How does a binder grip a surface where greasy helical side chains lie right beside charged and polar groups? It has to cover the former while offering the latter partners to replace the water they lose. That is the problem posed by this site on a DUF721 domain-containing protein from unclassified Alphaproteobacteria. Every structure and binding outcome here is a computational prediction, not a measurement.

The target sequence is: MKNFKKINELFSNITKQIYKRHDNNFLIILDNWKLIVGNHLSNKSFPKKLNKDNTLIVMVDNEYLLDFQYQTENFKKKINALLESNTICKIKY

The starting nanobody is: QVQLVESGGGVVQPGRSLRLSCAASGSTGITLRMGWYRQAPGKQRELVASILRNGRIINYADSVKGRFTISRDNSKNTMYLQMNSLKPEDTAVYYCYALVAYEDDGGSYDFDLYWGQGTQVTVSS

Numbering runs sequentially along each chain and follows no antibody scheme. Each step mutates the baseline, the best nanobody so far.

What does Tyr97→Glu do, given that this CDR3 tyrosine lies against target Glu84 and hydrogen-bonds to it? Computed binding drops sharply, and the mutation is discarded. No reliable complex emerges, but a likely cause is that a hydrogen-bond donor has become a negative charge facing another carboxylate.

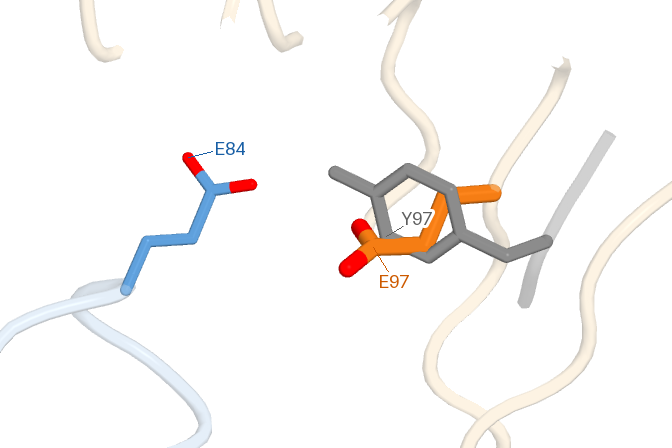
Tyr97→Glu beside target Glu84, with the old side chain gray, the new one orange and target residues blue. Here and below, any dashes link polar atoms that lie close in one sampled model; a bond that most other predictions lack is treated as absent in the text.

Tyr109 in CDR3 rests on target Leu35 and hydrogen-bonds to Asn39 and the Lys78 backbone. How does Tyr109→Glu fare? It ranks worse, so tyrosine stays. The binding geometry is uncertain; glutamate presumably covers leucine poorly, whatever attraction the nearby lysine offers.

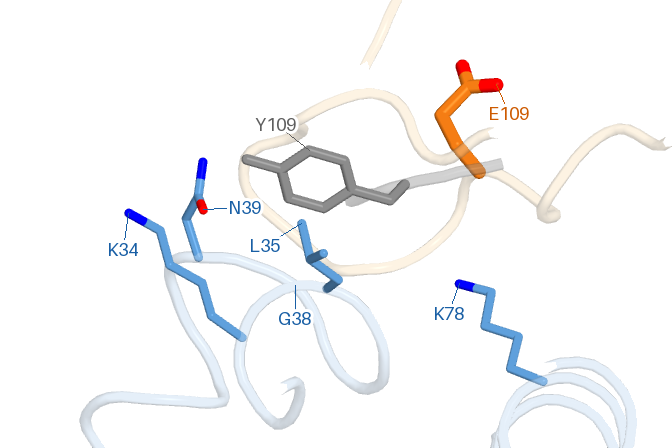
Tyr109→Glu overlaid on the baseline pose, with target Leu35, Asn39 and Lys78.

What follows from Ile30→Val/Tyr102→Phe/Phe111→Trp? Ile30 in CDR1 touches target Leu35; in CDR3, Tyr102 has no stable contact and Phe111 meets target Leu35 and Lys78. The combination is predicted to diminish binding and is dropped. Val30 keeps its contact and Phe102 gains none. Trp111 adds target Ile36, Ala81 and Leu82 and a hydrogen bond to the Leu35 backbone, while binder Leu32 loses target Leu82. These contacts do not readily explain the decline.

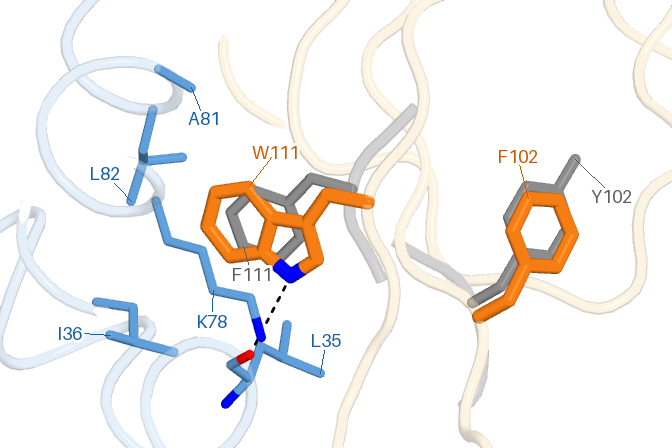
Phe111→Trp and Tyr102→Phe, with target Leu35, Ile36, Lys78, Ala81 and Leu82.

And Phe111→Trp/Asp112→Tyr, which pairs the same ring change with mutation of a CDR3 aspartate that has no regular partner? Computed binding goes up, and this becomes the baseline. In a shifted pose, Trp111 contacts target Ile7, Leu35, Ile36, Lys78 and Leu82 and hydrogen-bonds to the Ile7 and Leu35 backbones. Tyr112 lies against target Phe4 and Lys6. Binder Leu99, Asp110 and Leu113 also engage this N-terminal stretch, although Leu32 again loses target Leu82. The added surface may explain the gain, but neither mutation can be credited alone.

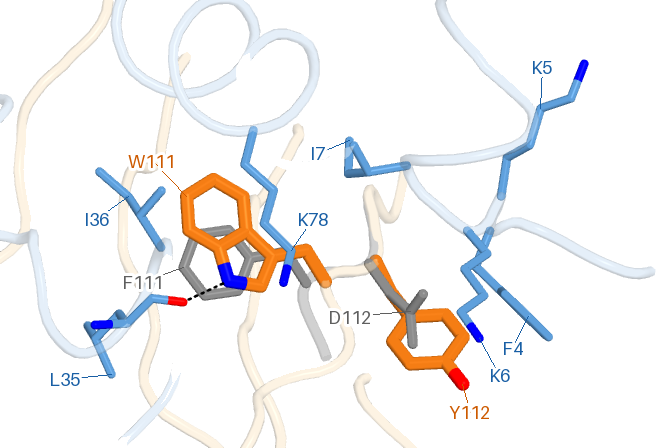
Phe111→Trp/Asp112→Tyr with the old binder overlaid on the new pose, showing target Phe4, Lys6, Ile7, Leu35 and Lys78.

What comes of Ile30→Val/Ile58→Leu/Tyr102→Phe? Ile30 sits on target Leu35, Ile58 in CDR2 grazes target Leu82, and Tyr102 is unengaged. The design ranks better, and all three mutations carry forward. Leu58 meets target Arg21 and Leu83 and forms a backbone hydrogen bond with His22, while binder Arg53 gains one to the backbone of target Asp31. Contacts at binder positions 30 and 102 are unchanged. Leucine's different branching may fit better, though it is not tested alone. Every mutation rejected in the third step is now in the baseline, so context matters.

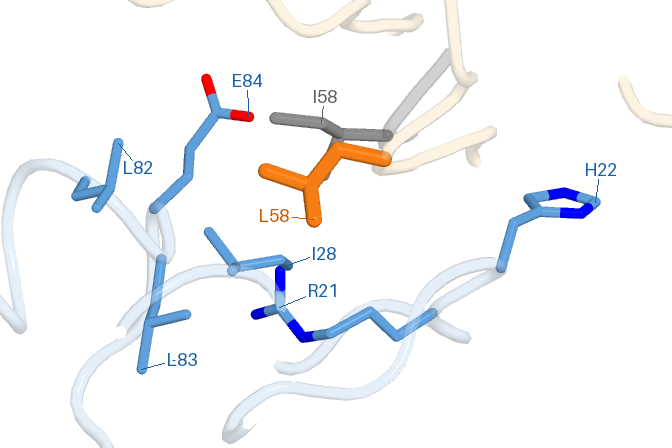
Ile58→Leu with target Arg21, His22, Leu82 and Leu83.

Trp111 now spans target Ile7, Leu35, Ile36, Lys78 and Leu82. What is the effect of Trp111→Tyr? The variant ranks far worse, and tryptophan is retained. Tyr111 preserves the hydrogen bonds but misses target Ile36 and Leu82. The pose moves, and binder Leu99 and Trp115 lose contacts with the target's N-terminal stretch. A single ring is probably too small to cover this hydrophobic patch.

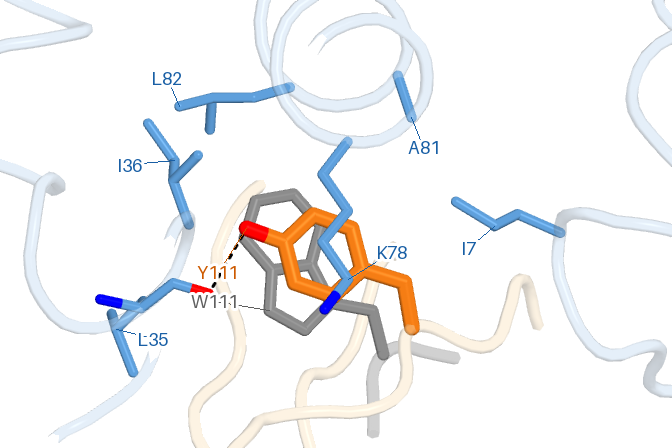
Trp111→Tyr with target Ile7, Leu35, Ile36, Lys78 and Leu82.

How does CDR3 respond to Gly107→Phe/Tyr114→Arg, when the glycine backbone hydrogen-bonds to target Asn39 and the tyrosine leans on target Phe4? Computed binding falls steeply, leaving the baseline unchanged. In an altered pose, Phe107 keeps only part of the bonding to Asn39, though binder Gly106 joins in, and Arg114 finds no lasting partner. CDR2 also loses contacts with target Tyr19, Arg21 and Asp31. Either lost glycine flexibility or lost aromatic packing could be responsible.

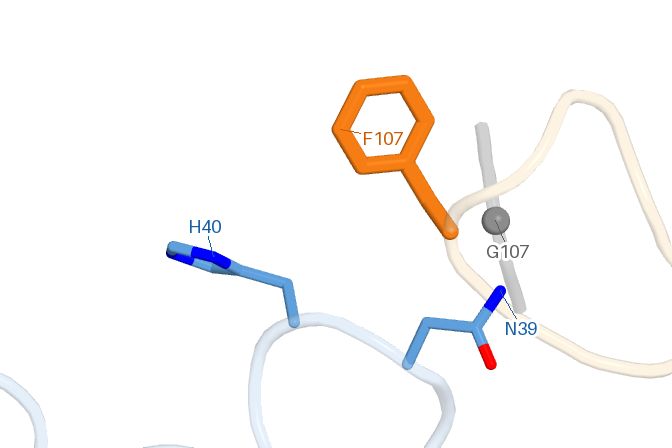
Gly107→Phe near target Asn39 and His40.

In CDR2, Arg53 hydrogen-bonds to target Asn32 and the Asp31 backbone, and Ile57 touches target His22; Tyr109 still engages target Leu35, Asn39 and Lys78. Where does Arg53→Gly/Ile57→Pro/Tyr109→Arg rank? It ranks far worse and is set aside. The nanobody cannot be placed with confidence. Removing the arginine's donors, constraining the backbone with proline and replacing a ring with a charge could each contribute.

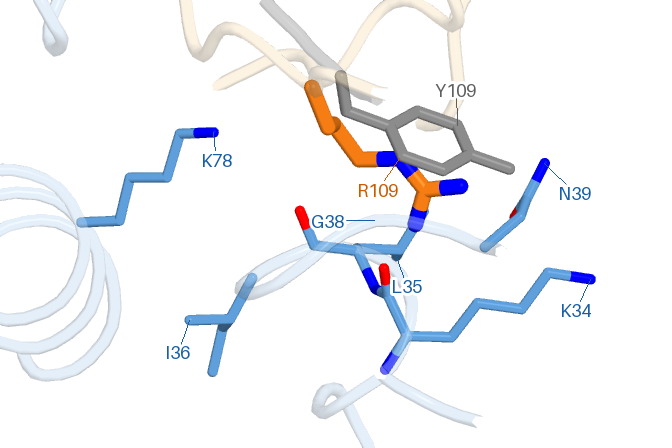
Tyr109→Arg overlaid on the baseline pose, with target Lys34, Leu35, Asn39 and Lys78.

What about Leu113→Asp, at a CDR3 residue whose backbone pairs with that of target Lys5? This mutation is predicted to boost binding and joins the baseline. Asp113 has no persistent contact, and the pose shifts. Framework Tyr37 replaces Tyr97 as a hydrogen-bond partner of target Glu84, binder Leu58 trades target Arg21 for Glu84, and binder Tyr109 gains target Lys34, while binder Asn59 leaves target Tyr19. The benefit seems indirect, perhaps arising from a better seating on the helices.

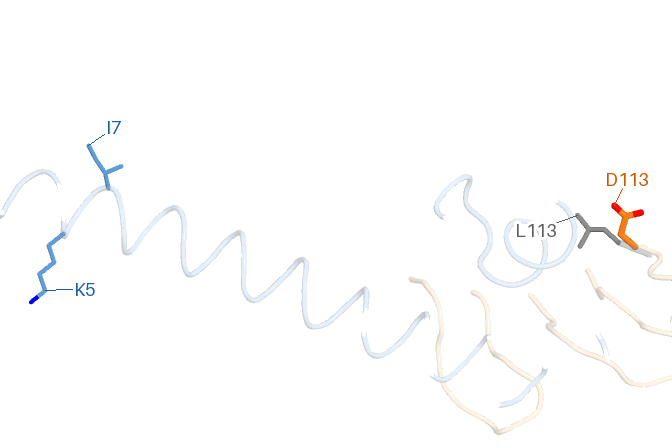
Leu113→Asp with target Lys5 and Ile7.

Arg33 in CDR1 forms a salt bridge with target Glu84 and hydrogen-bonds to the Ala81 and Leu82 backbones. What happens with Arg33→Tyr? Computed binding goes down by a wide margin, so arginine remains. No dependable pose is found. A neutral phenol probably cannot replace a guanidinium group that both balances the acid and donates to backbone carbonyls.

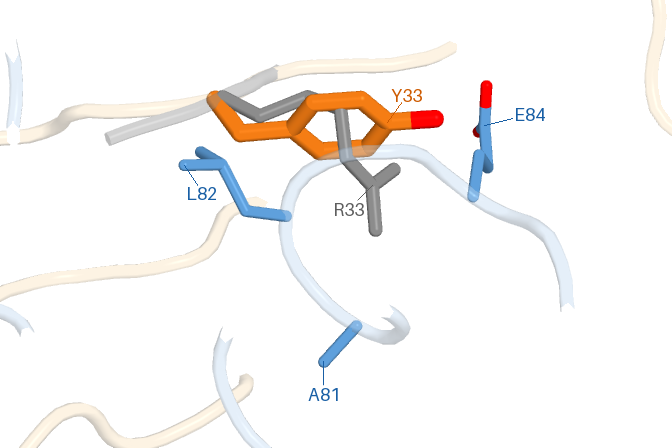
Arg33→Tyr overlaid on the baseline pose, with target Ala81, Leu82 and Glu84.

What does Ser108→Asn bring to a CDR3 position that only brushes target Gly38? The ranking is about the same, and serine is kept. Asn108 merely skims target Val37 and Gly38, suggesting that either small polar residue suits this edge of the interface.

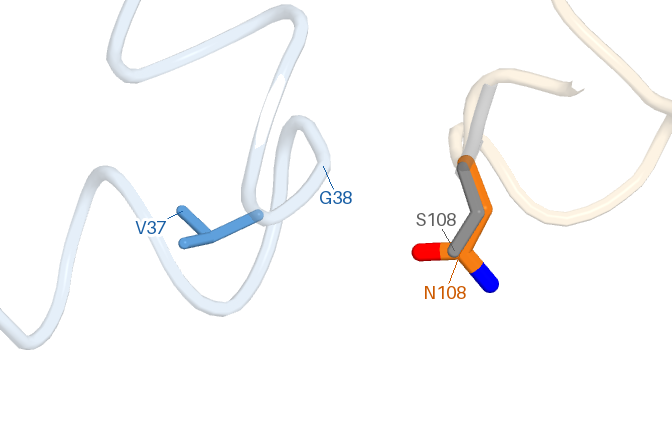
Ser108→Asn beside target Val37 and Gly38.

How does Arg53→Gln/Asn54→Ile/Trp111→Phe compare? Arg53 bonds to target Asp31 and Asn32, its neighbor Asn54 hardly reaches Asp31, and Trp111 covers target Leu35, Ile36, Lys78 and Leu82. The variant ranks far worse and is not kept. Gln53 disengages, Ile54 remains marginal, and Phe111 gives up target Ile36, Leu82 and the Leu35 backbone bond. Other binder contacts with target Gly38, Leu83 and Glu84 also lapse. The smaller ring echoes Trp111→Tyr, but losing the arginine may matter too.

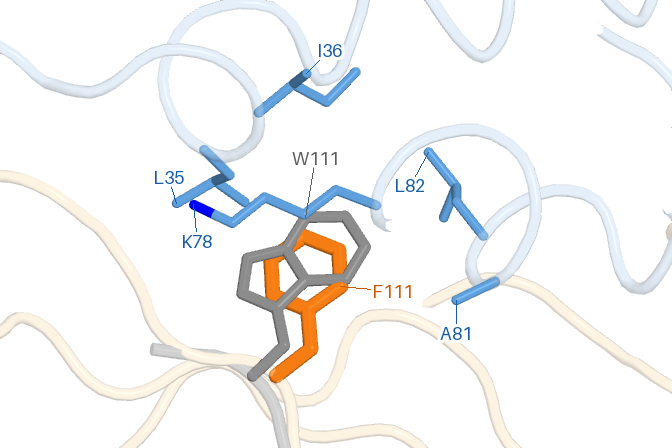
Trp111→Phe with target Leu35, Ile36, Lys78 and Leu82.

With Arg53 bonded to target Asp31 and Asn32, and Leu58 set against target Leu83 and Glu84, what does Arg53→Gly/Leu58→Pro do? It is predicted to diminish binding greatly, and the baseline stands. Neither new residue holds a contact. Binder Arg33 and Leu99 lose target Ala81, and binder Asn59 loses target Glu84. New packing by binder Leu32 and Ile57 apparently cannot compensate. Glycine and proline may reshape CDR2 as well as removing useful side chains.

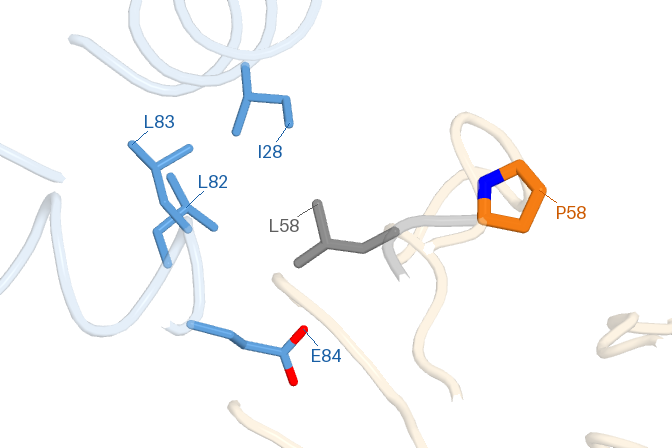
Leu58→Pro with target Ile28, Leu82, Leu83 and Glu84.

What results from Leu32→Arg/Arg33→Ser/Arg53→Leu, where the original residues engage, respectively, target Leu35, the region around Glu84, and Asp31 with Asn32? Computed binding is much lower, and the set is rejected. Without a trustworthy pose the cause is uncertain, but the mutations put a charge by a hydrophobic residue and remove donors from polar sites.

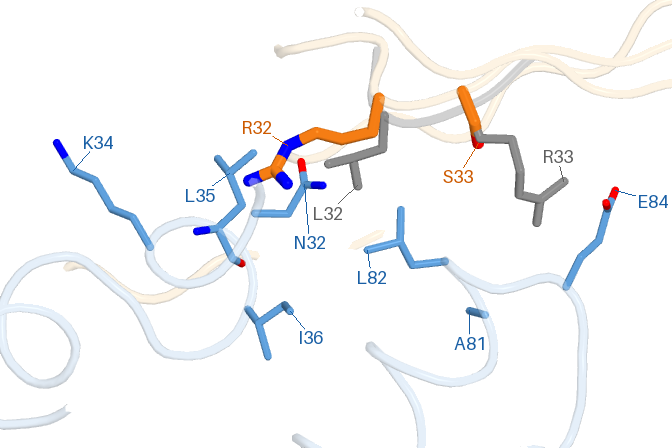
Arg33→Ser and Leu32→Arg overlaid on the baseline pose, with target Leu35, Ala81, Leu82 and Glu84.

Asn54 in CDR2 makes glancing contact with target Asp31. How does Asn54→Asp rank? It comes out roughly level and is not adopted. Asp54 brings a like charge close to that aspartate, but binder Arg56 gains a salt bridge to target Asp31, so the effects may cancel.

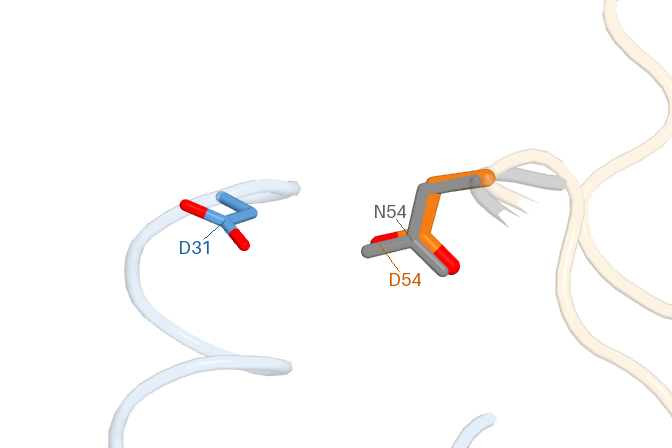
Asn54→Asp beside target Asp31.

What is the effect of Asp105→Ala, at a CDR3 position with no consistent target partner? Predicted binding holds about steady, and the baseline is retained. Alanine finds no partner either, so this charge probably contributes little to the interface.

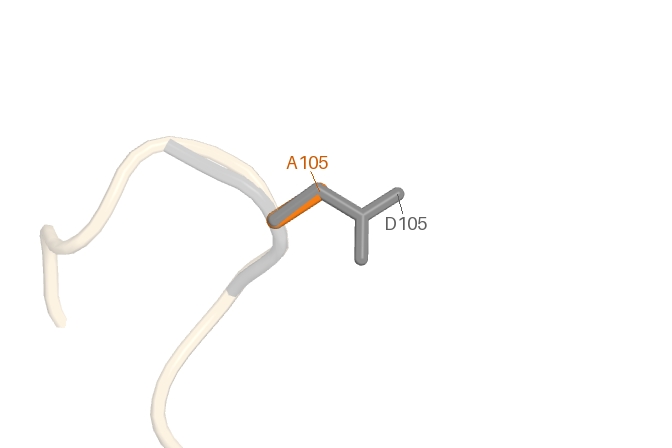
Asp105→Ala, with no target residue near enough to draw.

In CDR1, Val30 touches target Leu35 while Thr31 has no settled contact. What does Val30→Ile/Thr31→Ile do? The design ranks about the same, and neither mutation is taken up. Ile30 meets the same leucine, Ile31 stays unengaged, and binder Tyr109 loses target Gly38. The added hydrocarbon seems to find nothing new to cover.

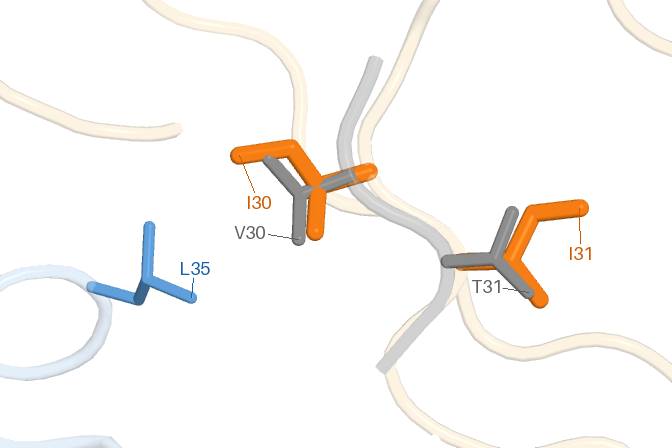
Val30→Ile/Thr31→Ile with target Leu35.

How does Leu32→Phe/Tyr109→Gln fare? Both original residues contact target Leu35, and Tyr109 also lies along target Lys34 and Gly38 and bonds to Asn39 and the Lys78 backbone. Computed binding goes far down, and the pair is discarded. No credible pose is available to inspect. Phenylalanine may crowd CDR1, while glutamine, like the glutamate and arginine tried at position 109, lacks tyrosine's broad aromatic face.

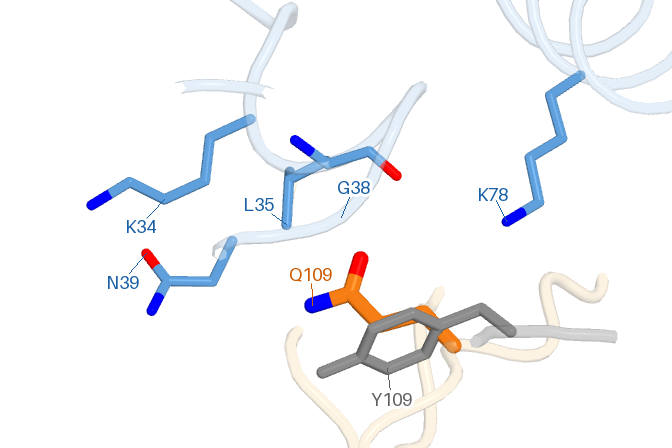
Tyr109→Gln with target Lys34, Leu35, Gly38, Asn39 and Lys78.

The best design is therefore the baseline reached in the ninth step, carrying Ile30→Val/Ile58→Leu/Tyr102→Phe/Phe111→Trp/Asp112→Tyr/Leu113→Asp. It ranks far better than the start, and its interface is predicted with confidence.

Its sequence is: QVQLVESGGGVVQPGRSLRLSCAASGSTGVTLRMGWYRQAPGKQRELVASILRNGRILNYADSVKGRFTISRDNSKNTMYLQMNSLKPEDTAVYYCYALVAFEDDGGSYDWYDYWGQGTQVTVSS

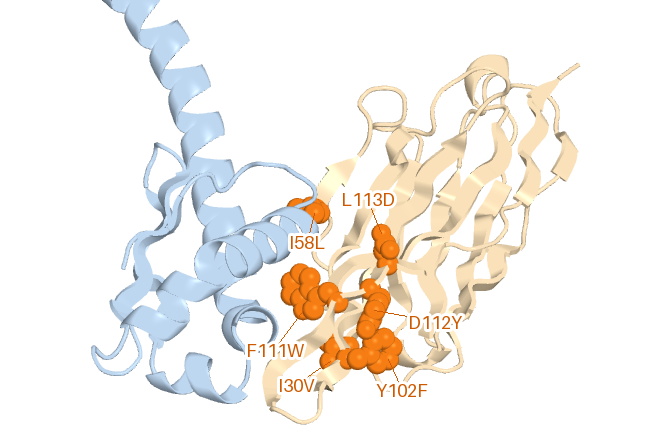
The whole final complex, with the target pale blue, the binder pale orange and side chains that differ from the start as orange spheres.

What, then, does this target want from a binder? The predictions favor broad hydrophobic cover around target Leu35. Binder Val30 and Leu32 supply aliphatic contacts, Tyr109 combines an aromatic face with hydrogen bonding, and Trp111 reaches target Ile36 and Leu82, which smaller rings miss. Binder Leu52, Leu58 and Leu99 extend the cover to target Ile28, Leu83 and Ala81, respectively. Contacts with the target's N-terminal stretch are absent from the final interface and appear dispensable.

The predictions also favor partners for the surrounding polar groups. Target Glu84 is best met by an arginine at binder position 33, supported by donors such as Tyr37, Ser50 and Asn59. Binder Glu103 and the Gly107 backbone serve target Asn39. Binder Arg53 serves target Asp31 and Asn32, although it is only ever mutated alongside other residues.

Binder positions 31, 54, 105 and 108 tolerate the substitutions tried. The changes to avoid, by these predictions, are an acid facing target Glu84, loss of the arginine at binder position 33, a smaller ring at 111 and a nonaromatic polar residue at 109. Less certainly, they also argue against introducing glycine or proline at the contact positions of CDR2.